A phenylalanine on a helix of the ribonuclease P protein component from Rhodocyclales offers its ring to a nanobody, within a site that also holds small polar side chains and several arginines. All structures and binding effects described here are computed estimates that still need experimental confirmation.

Target sequence: MSRVHQAEQAAVVSYAYPRTYRLCKTDDYSSVFAFRKAIRGRYFMLHYRPNGGSSARFGAVIAKRLAKRAVQRNLLKRLGRETFRLRRDDLPGCDLILRLNASVKGASKAQLREDIVTLLQRLPR

Starting nanobody: QVQLVESGGGMVQPGGSLRLSCAASGFTFSVNGMSWVRRAPGKGPEWVSYIHDEYEVIIYADSVKGRFTISRDNAKNTLYLQMNSLKPEDTALYYCARYMYIGGRIRTYWGQGTQVTVSS

This is the structural model for those sequences.
């Protein structure tokens, strides 16, 4: 039931993070998880479901157990969104959930970003 | 056969609390993601919250964050929704829901629902 995302204006291409590229409803998340396809990285899992369209959509989930401070969880979510945004045009039409799956203690921002980039590159075409 | 039975609804004043329960049977409860969905008068379904134990995922709709808490008891095959600081706009028929991927399609199963009415 993604009612508000069906009428995108045609002539505008943007690298911003508009609602048409964002998973924003619980139903969107549950649909991806129910598909049960995922790619494992060093720090993250990338869950995916083909969406029948030409554009990817992205959301991130950071378990409190793995990142106990809200500031840290928000930083990881922003890193995921920024990495997705910069590569959006190269991605297949999939709904994507990036989920933290391991401790990030001792990991640099660059290592985390590289993990996400590798996961996005491994999506089936 | 899959059964989902919601209970715990009722009438409360604004600011009140209710705890909804969903008894599940006919499937392996502990390995499935579960949702609460509500349908207010004159509106379509609105997803409220989602929980998946294996993936350690809990998600809330923005409209209920900080007021509602989803939980589950796998020993009792029961899903819960603790609703605090209730508002008139929370008035709705509340369903628990289960998602399955069958034959290339997502199928949603839900029960008959339990009515929550918040009025002064």
């Amino acid at each position: 039931m993604s009612r508000v995302h069906q009428a995108e204006q045609a002539a505008v291409v943007s690298y911003a993070y508009p609602r048409t590229y964002r998973l924003c409803k619980t139903d969107d998340y549950s649909s991806v998880f129910a598909f049960r396809k995922a790619i494992r990285g060093r720090y993250f899992m990338l869950h995916y479901r083909p969406n029948g369209g030409s554009s990817a959509r992205f959301g991130a989930v950071i378990a409190k157990r793995l990142a106990k401070r809200a500031v840290q969880r928000n930083l990881l979510k922003r890193l995921g969104r920024e990495t997705f945004r910069l590569r959006r045009d190269d991605l297949p039409g999939c709904d994507l959930i990036l989920r933290l799956n391991a401790s990030v203690k001792g990991a640099s921002k660059a290592q985390l970003r590289e993990d996400i980039v590798t996961l996005l590159q491994r999506l089936p075409r | 056969q899959v059964q989902l039975v919601e209970s715990g609804g009722g009438m409360v004043q604004p600011g009140g609390s209710l705890r909804l329960s969903c008894a599940a049977s006919g499937f392996t409860f502990s390995v499935n993601g579960m949702s609460w969905v509500r349908r207010a008068p004159g509106k379509g379904p609105e997803w409220v919250s989602y929980i998946h134990d294996e993936y350690e995922v809990i998600i809330y709709a923005d409209s209920v964050k900080g007021r509602f808490t989803i939980s589950r008891d796998n020993a009792k095959n029961t899903l819960y929704l603790q609703m605090n600081s209730l508002k008139p706009e929370d008035t709705a028929l509340y369903y628990c829901a289960r998602y399955m991927y069958i034959g290339g399609r997502i199928r949603t199963y839900w029960g008959q629902g339990t009515q929550v009415t918040v009025s002064s």

Numbering is sequential along each chain and follows no antibody scheme. That phenylalanine is the target's Phe33, met by Tyr50, Tyr55 and Val57 of the binder's CDR2 loop. The starting nanobody is our first working design.

## Round 1: Positions 56 and 99

Q: Would you expect Glu56Asp + Tyr99Gly to help this binder engage the target?

A: No, it is predicted to hinder engagement. In the working design, Glu56 in CDR2 forms a salt bridge with the target's Arg65, and Tyr99 in CDR3 rests on its Ser30. The variant cannot be placed reliably, so either the shorter acid or the missing ring could be responsible.

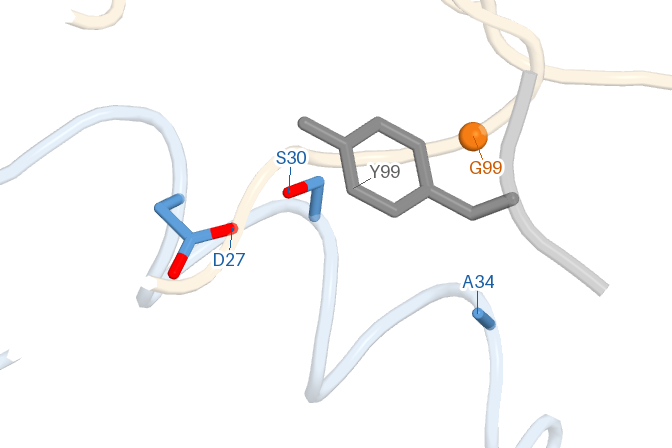
Tyr99Gly is overlaid on the earlier pose, with the old side chain gray, the new residue orange, and target Asp27, Ser30 and Ala34 blue. Only one of the repeated predictions is pictured each time, with dashes for its possible hydrogen bonds; the text follows the consensus of the predictions, so the two can differ.

## Round 2: Position 31

Q: May I ask whether Val31Asn is bad news for binding?

A: No, the prediction is good news, and we keep the edit. This CDR1 valine only grazes the target's Arg36, and asparagine finds no steady partner, so local contacts do not explain the gain. The binder does shift, bringing its Tyr99 against the target's Ser31.

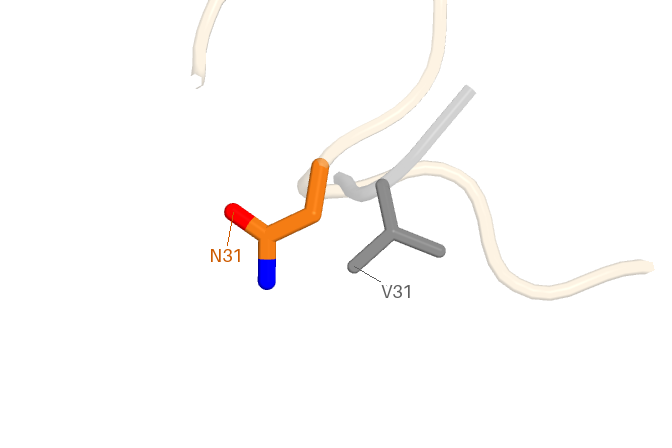
Val31Asn is shown with the old binder on the new pose and no target residue near enough to draw.

## Round 3: Positions 35 and 55

Q: Does Ser35Arg + Tyr55Arg compromise recognition of the target?

A: Yes, predicted recognition suffers badly. The binder's Ser35 in CDR1 merely brushes target Ser30, whereas its Tyr55 lies against target Phe33, His47 and Arg99. No dependable pose emerges with the arginines, whose charges may suit this arginine-rich site poorly.

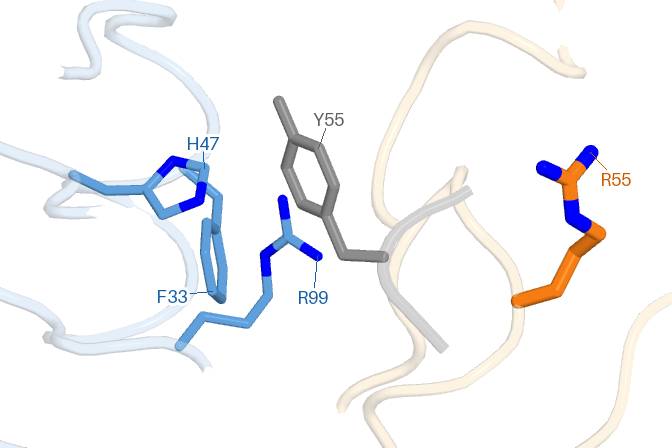
Tyr55Arg is overlaid on the earlier pose beside target Phe33, His47 and Arg99.

## Round 4: Position 106

Q: Could Ile106Gln weaken the interaction?

A: Unlikely; it is predicted to strengthen it, and joins the working design. Isoleucine at this CDR3 position has no lasting contact. With glutamine, the pose shifts and a hydrogen bond forms to the target's Ser31, suggesting that an amide suits this polar spot better than a hydrocarbon.

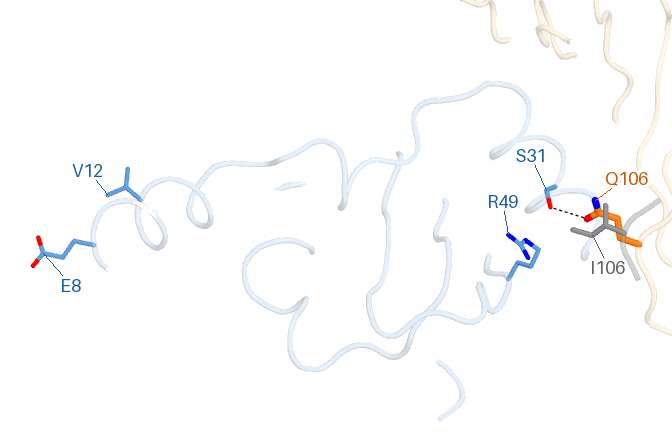
Ile106Gln appears with target Glu8, Val12, Ser31 and Arg49.

## Round 5: Positions 99 and 106

Q: Following Tyr99Thr + Gln106Thr, how does the binder compare with the working design?

A: It is predicted to bind comparably, and we adopt neither edit. The binder's Tyr99 now hydrogen-bonds to target Asp27 and lies along Asp27, Ser30 and Ser31; threonine only skims Ser30 and Ala34. Binder position 106 loses its hydrogen bond, and Tyr101 leaves target Ala34. The contacts do not explain why these losses cost so little.

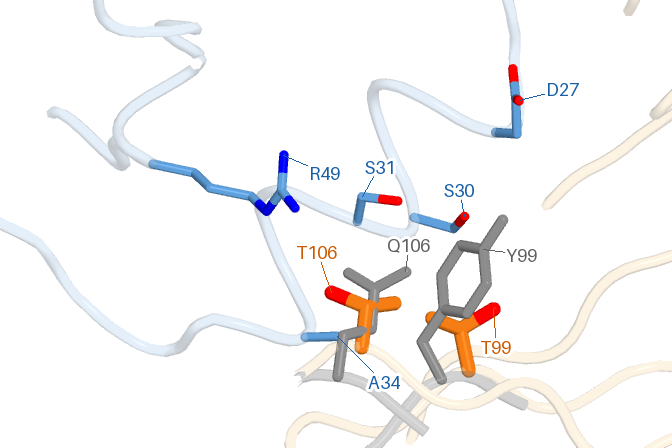
Tyr99Thr + Gln106Thr appears with target Asp27, Ser30, Ser31, Ala34 and Arg49.

## Round 6: Position 101

Q: Would Tyr101Thr compromise the binder's hold?

A: Yes, the modelled hold loosens. This CDR3 tyrosine covers the target's Ala34 and Phe35, while threonine instead hydrogen-bonds to the Ala34 backbone. The binder's Tyr99 gains contact with target Ala34, and its Gln106 with target Phe35 and Arg49, but apparently too little to replace the ring's packing.

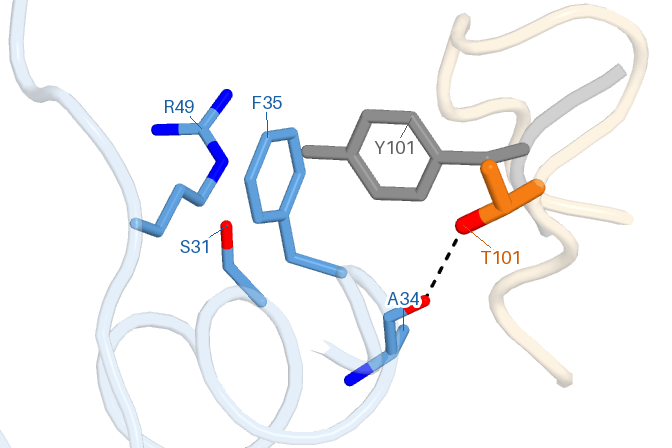
Tyr101Thr appears with target Ser31, Ala34, Phe35 and Arg49.

## Round 7: Positions 56 and 57

Q: Would you expect Glu56Arg + Val57Leu to help engagement?

A: No, it is expected to hinder it severely. The pose shifts, and the salt bridge to target Arg65 gives way to like charges side by side. Leucine keeps valine's contacts with target Phe33 and Val61, so repulsion seems the likelier cause, though the extra bulk could contribute.

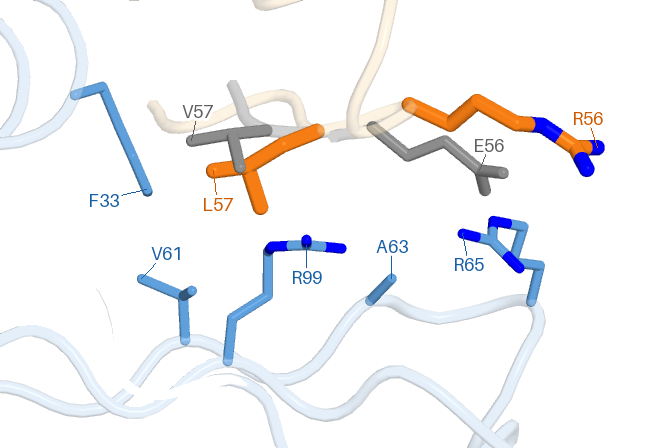
Glu56Arg + Val57Leu appears with target Phe33, Val61, Ala63, Arg65 and Arg99.

## Round 8: Position 32

Q: Is Asn32Tyr, if I may ask, bad news for binding?

A: Yes, predicted binding weakens. Asn32 in CDR1 hydrogen-bonds to the target's Arg36, which tyrosine hardly touches. The compact amide probably puts an acceptor where the long ring cannot.

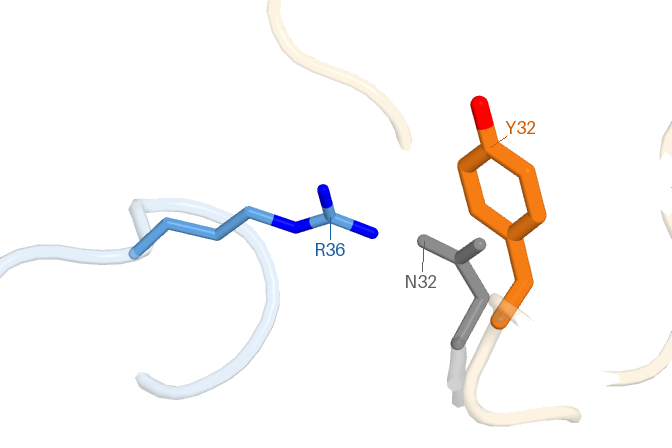
Asn32Tyr appears with target Arg36.

## Round 9: Position 55

Q: Does Tyr55Arg alone compromise recognition?

A: Yes, computed recognition falls sharply, even without the accompanying edit of round 3. The ring against target Phe33, His47 and Arg99 is gone, and no trustworthy pose remains. Arginine plausibly both spoils the packing and repels the target's Arg99.

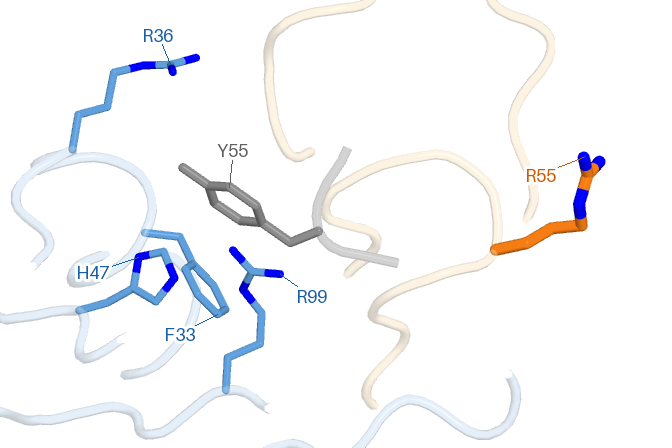
Tyr55Arg is overlaid on the earlier pose beside target Phe33, Arg36, His47 and Arg99.

## Round 10: Position 52

Q: Could His52Asp weaken the interaction?

A: Yes, it is predicted to weaken it greatly. His52 in CDR2 only brushes target Phe33, too light a contact to explain why the variant cannot be placed with confidence. Perhaps histidine supports the loop's shape, or a carboxylate is costly beside that nonpolar ring.

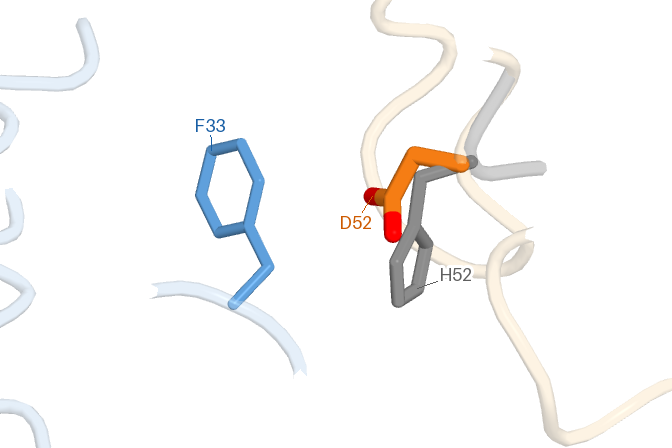
His52Asp is overlaid on the earlier pose beside target Phe33.

## Round 11: Positions 57 and 59

Q: After Val57Thr + Ile59Val, how does binding compare with the working design?

A: It is predicted to be far worse, with no convincing pose. In CDR2, Val57 sits against target Phe33 and Val61, and Ile59 against target Thr26 and Tyr29. One edit adds a hydroxyl and the other removes a carbon, so together they probably erode a close hydrophobic fit.

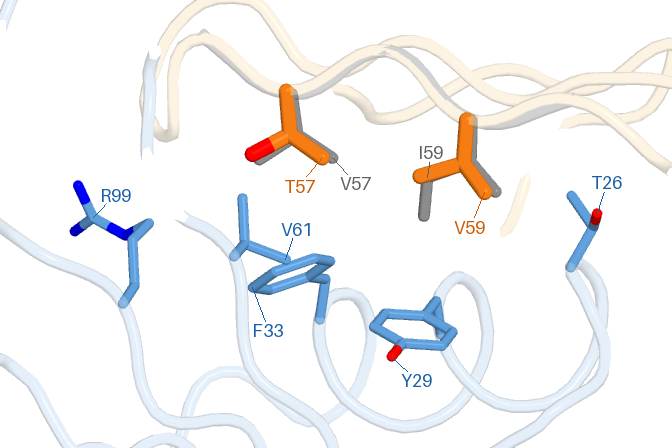
Val57Thr + Ile59Val is overlaid on the earlier pose beside target Thr26, Tyr29, Phe33, Val61 and Arg99.

## Round 12: Positions 99 and 101

Q: Would Tyr99Thr + Tyr101Asp compromise the hold?

A: Unlikely; the modelled hold tightens, and both edits carry forward. As the pose shifts, binder position 99 trades target Asp27, Ser30 and Ser31 for Ala34, while Asp101 retains the packing against target Ala34 and Phe35. The binder's Gln106 settles against target Ser31 and Arg49 and adds a hydrogen bond to the Ser31 backbone. Smaller side chains may let CDR3 seat better, but neither edit earns the credit alone.

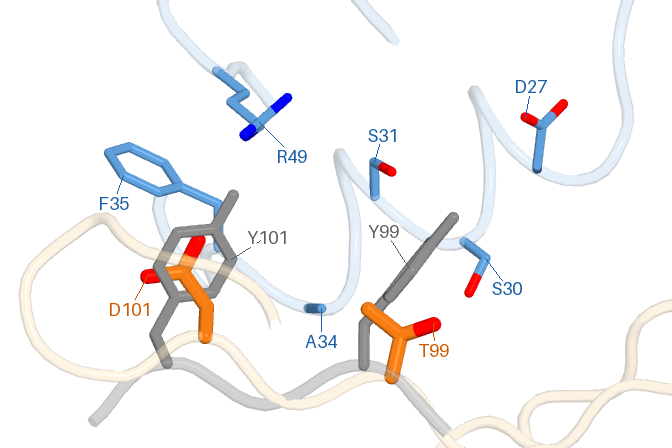
Tyr99Thr + Tyr101Asp appears with target Asp27, Ser30, Ser31, Ala34, Phe35 and Arg49.

## Round 13: Position 31

Q: Would you expect Asn31His to help engagement?

A: No, predicted engagement seems unaffected, so asparagine stays. By now the binder's Asn31 makes a backbone hydrogen bond with target Arg36. Histidine only grazes that arginine, suggesting the bond contributes little.

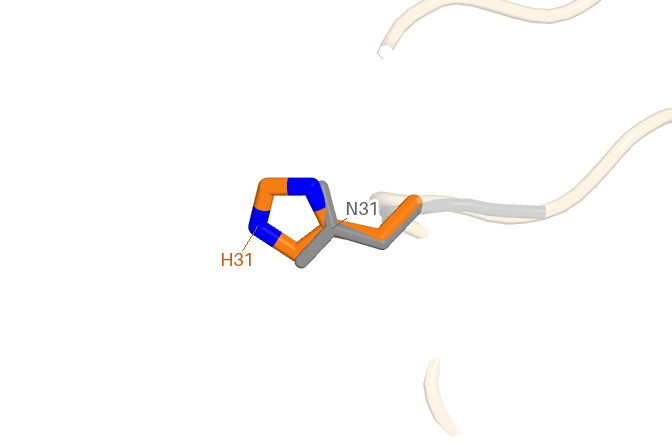
Asn31His is shown with no target residue near enough to draw.

## Round 14: Positions 50 and 55

Q: May I ask whether Tyr50Asn + Tyr55Ile is bad news?

A: Yes, very bad news for predicted binding. The binder's Tyr50 lies on target Thr26, Ser30 and Phe33, and its Tyr55 also meets Phe33. The variant has no reliable pose, perhaps because neither replacement supplies a broad, flat face.

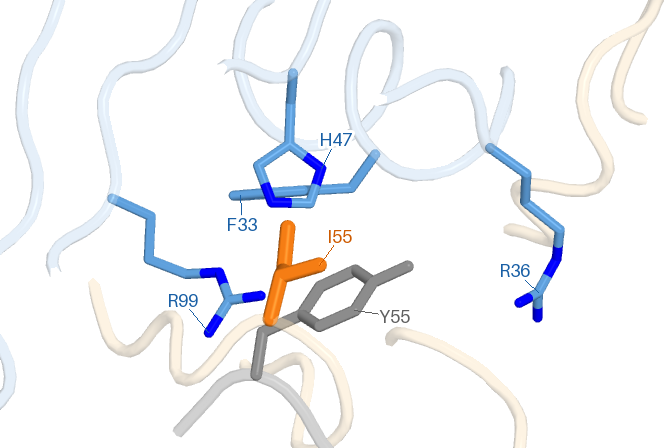
Tyr55Ile is overlaid on the earlier pose beside target Phe33, Arg36, His47 and Arg99.

## Round 15: Positions 31 and 55

Q: Does Asn31Trp + Tyr55Phe compromise recognition?

A: Yes, modelled recognition declines. Phenylalanine keeps tyrosine's packing partners, but binder positions 31 and 32 both lose their hydrogen bonds to target Arg36. A new salt bridge from binder Asp101 to target Arg49 does not appear to compensate. Bulky tryptophan may disturb CDR1, though the missing tyrosine hydroxyl could also matter.

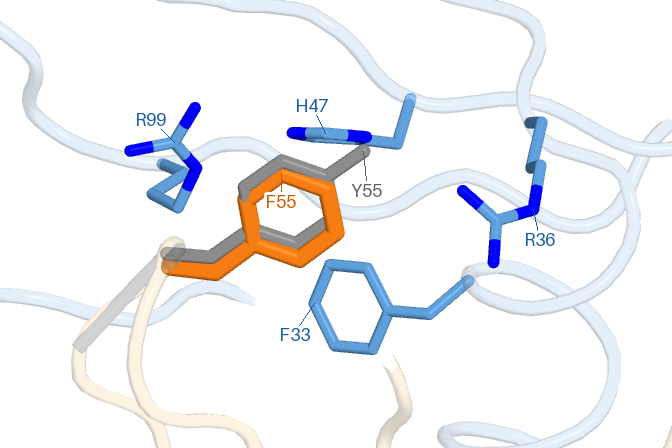
Tyr55Phe appears with target Phe33, Arg36, His47 and Arg99.

## Round 16: Positions 31 and 104

Q: Could Asn31Asp + Gly104Gln weaken the interaction?

A: Yes, a weaker interaction is predicted. Aspartate preserves the backbone hydrogen bond with target Arg36. In CDR3, position 104 loses its faint touch on target Arg49, and Asp101 leaves target Ala34. The loop may need glycine's flexibility, but the two edits cannot be separated.

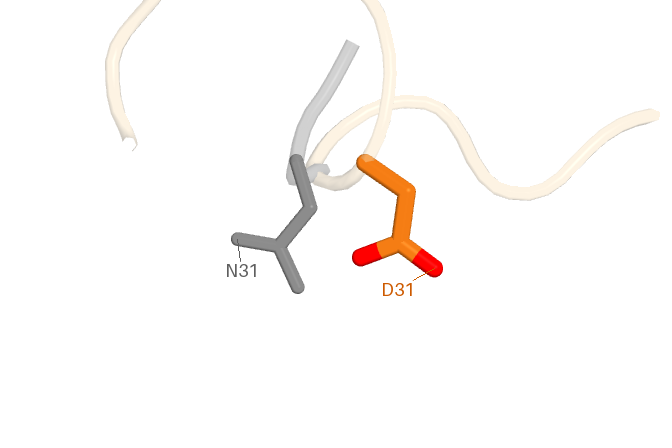
Asn31Asp is shown with the old binder on the new pose and no target residue near enough to draw.

## Round 17: Position 101

Q: Following Asp101Arg, how does the binder compare with the working design?

A: It is predicted to bind worse. Arginine keeps contact with target Phe35 but loses Ala34. The binder's Gln106 gives up target Arg49 and the Ser31 backbone, and its Asn32 loses the bond to target Arg36. A long, positive side chain near Arg49 may unsettle the fit.

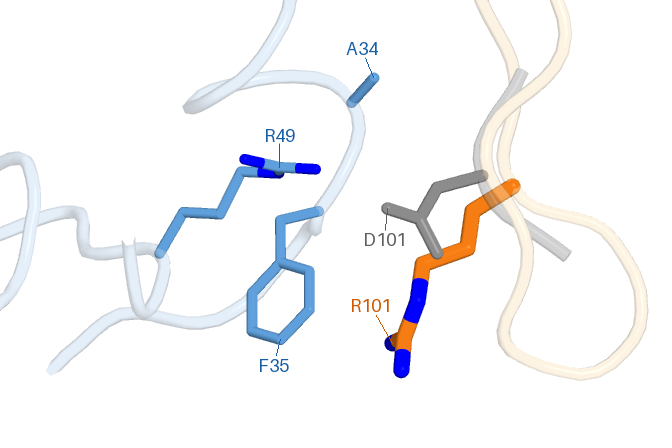
Asp101Arg appears with target Ala34, Phe35 and Arg49.

## What the target wants

The best design in the series comes from round 12 and carries Val31Asn + Tyr99Thr + Tyr101Asp + Ile106Gln. It is predicted to bind far better than the start, with moderate confidence in its modelled interface.

Final nanobody: QVQLVESGGGMVQPGGSLRLSCAASGFTFSNNGMSWVRRAPGKGPEWVSYIHDEYEVIIYADSVKGRFTISRDNAKNTLYLQMNSLKPEDTALYYCARTMDIGGRQRTYWGQGTQVTVSS

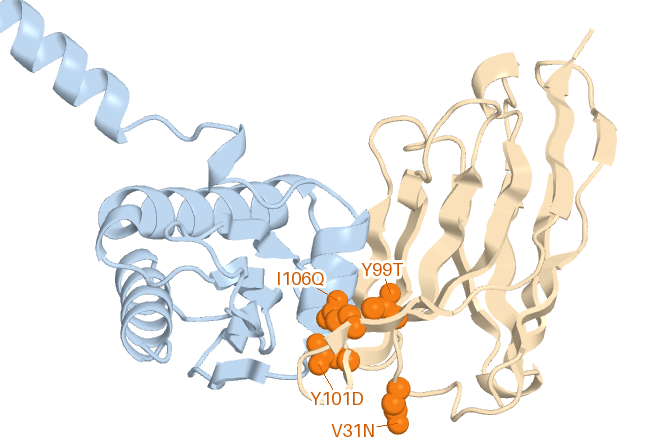
The final complex shows the target in pale blue and the binder in pale orange, with side chains that differ from the start as orange spheres.

The predictions favor a CDR2 that surrounds the target's Phe33, with tyrosines at binder positions 50 and 55, histidine at 52 and valine at 57. The binder's Ile59 and framework Trp47 extend that packing to target Thr26 and its neighbors, while Glu56 pairs with target Arg65.

Around this core they favor polar side chains: the binder's Asn32 for target Arg36, its Gln106 for target Ser31 and Arg49, and the compact pair Thr99 and Asp101 over target Ala34 and Phe35. Binder position 31 accepts asparagine or histidine.

They disfavor arginine at binder position 55 or 101, aspartate at 52 and tyrosine at 32. On the less direct evidence of paired edits, they also warn against reversing the charge at 56 and trimming CDR2's aromatic and hydrophobic side chains.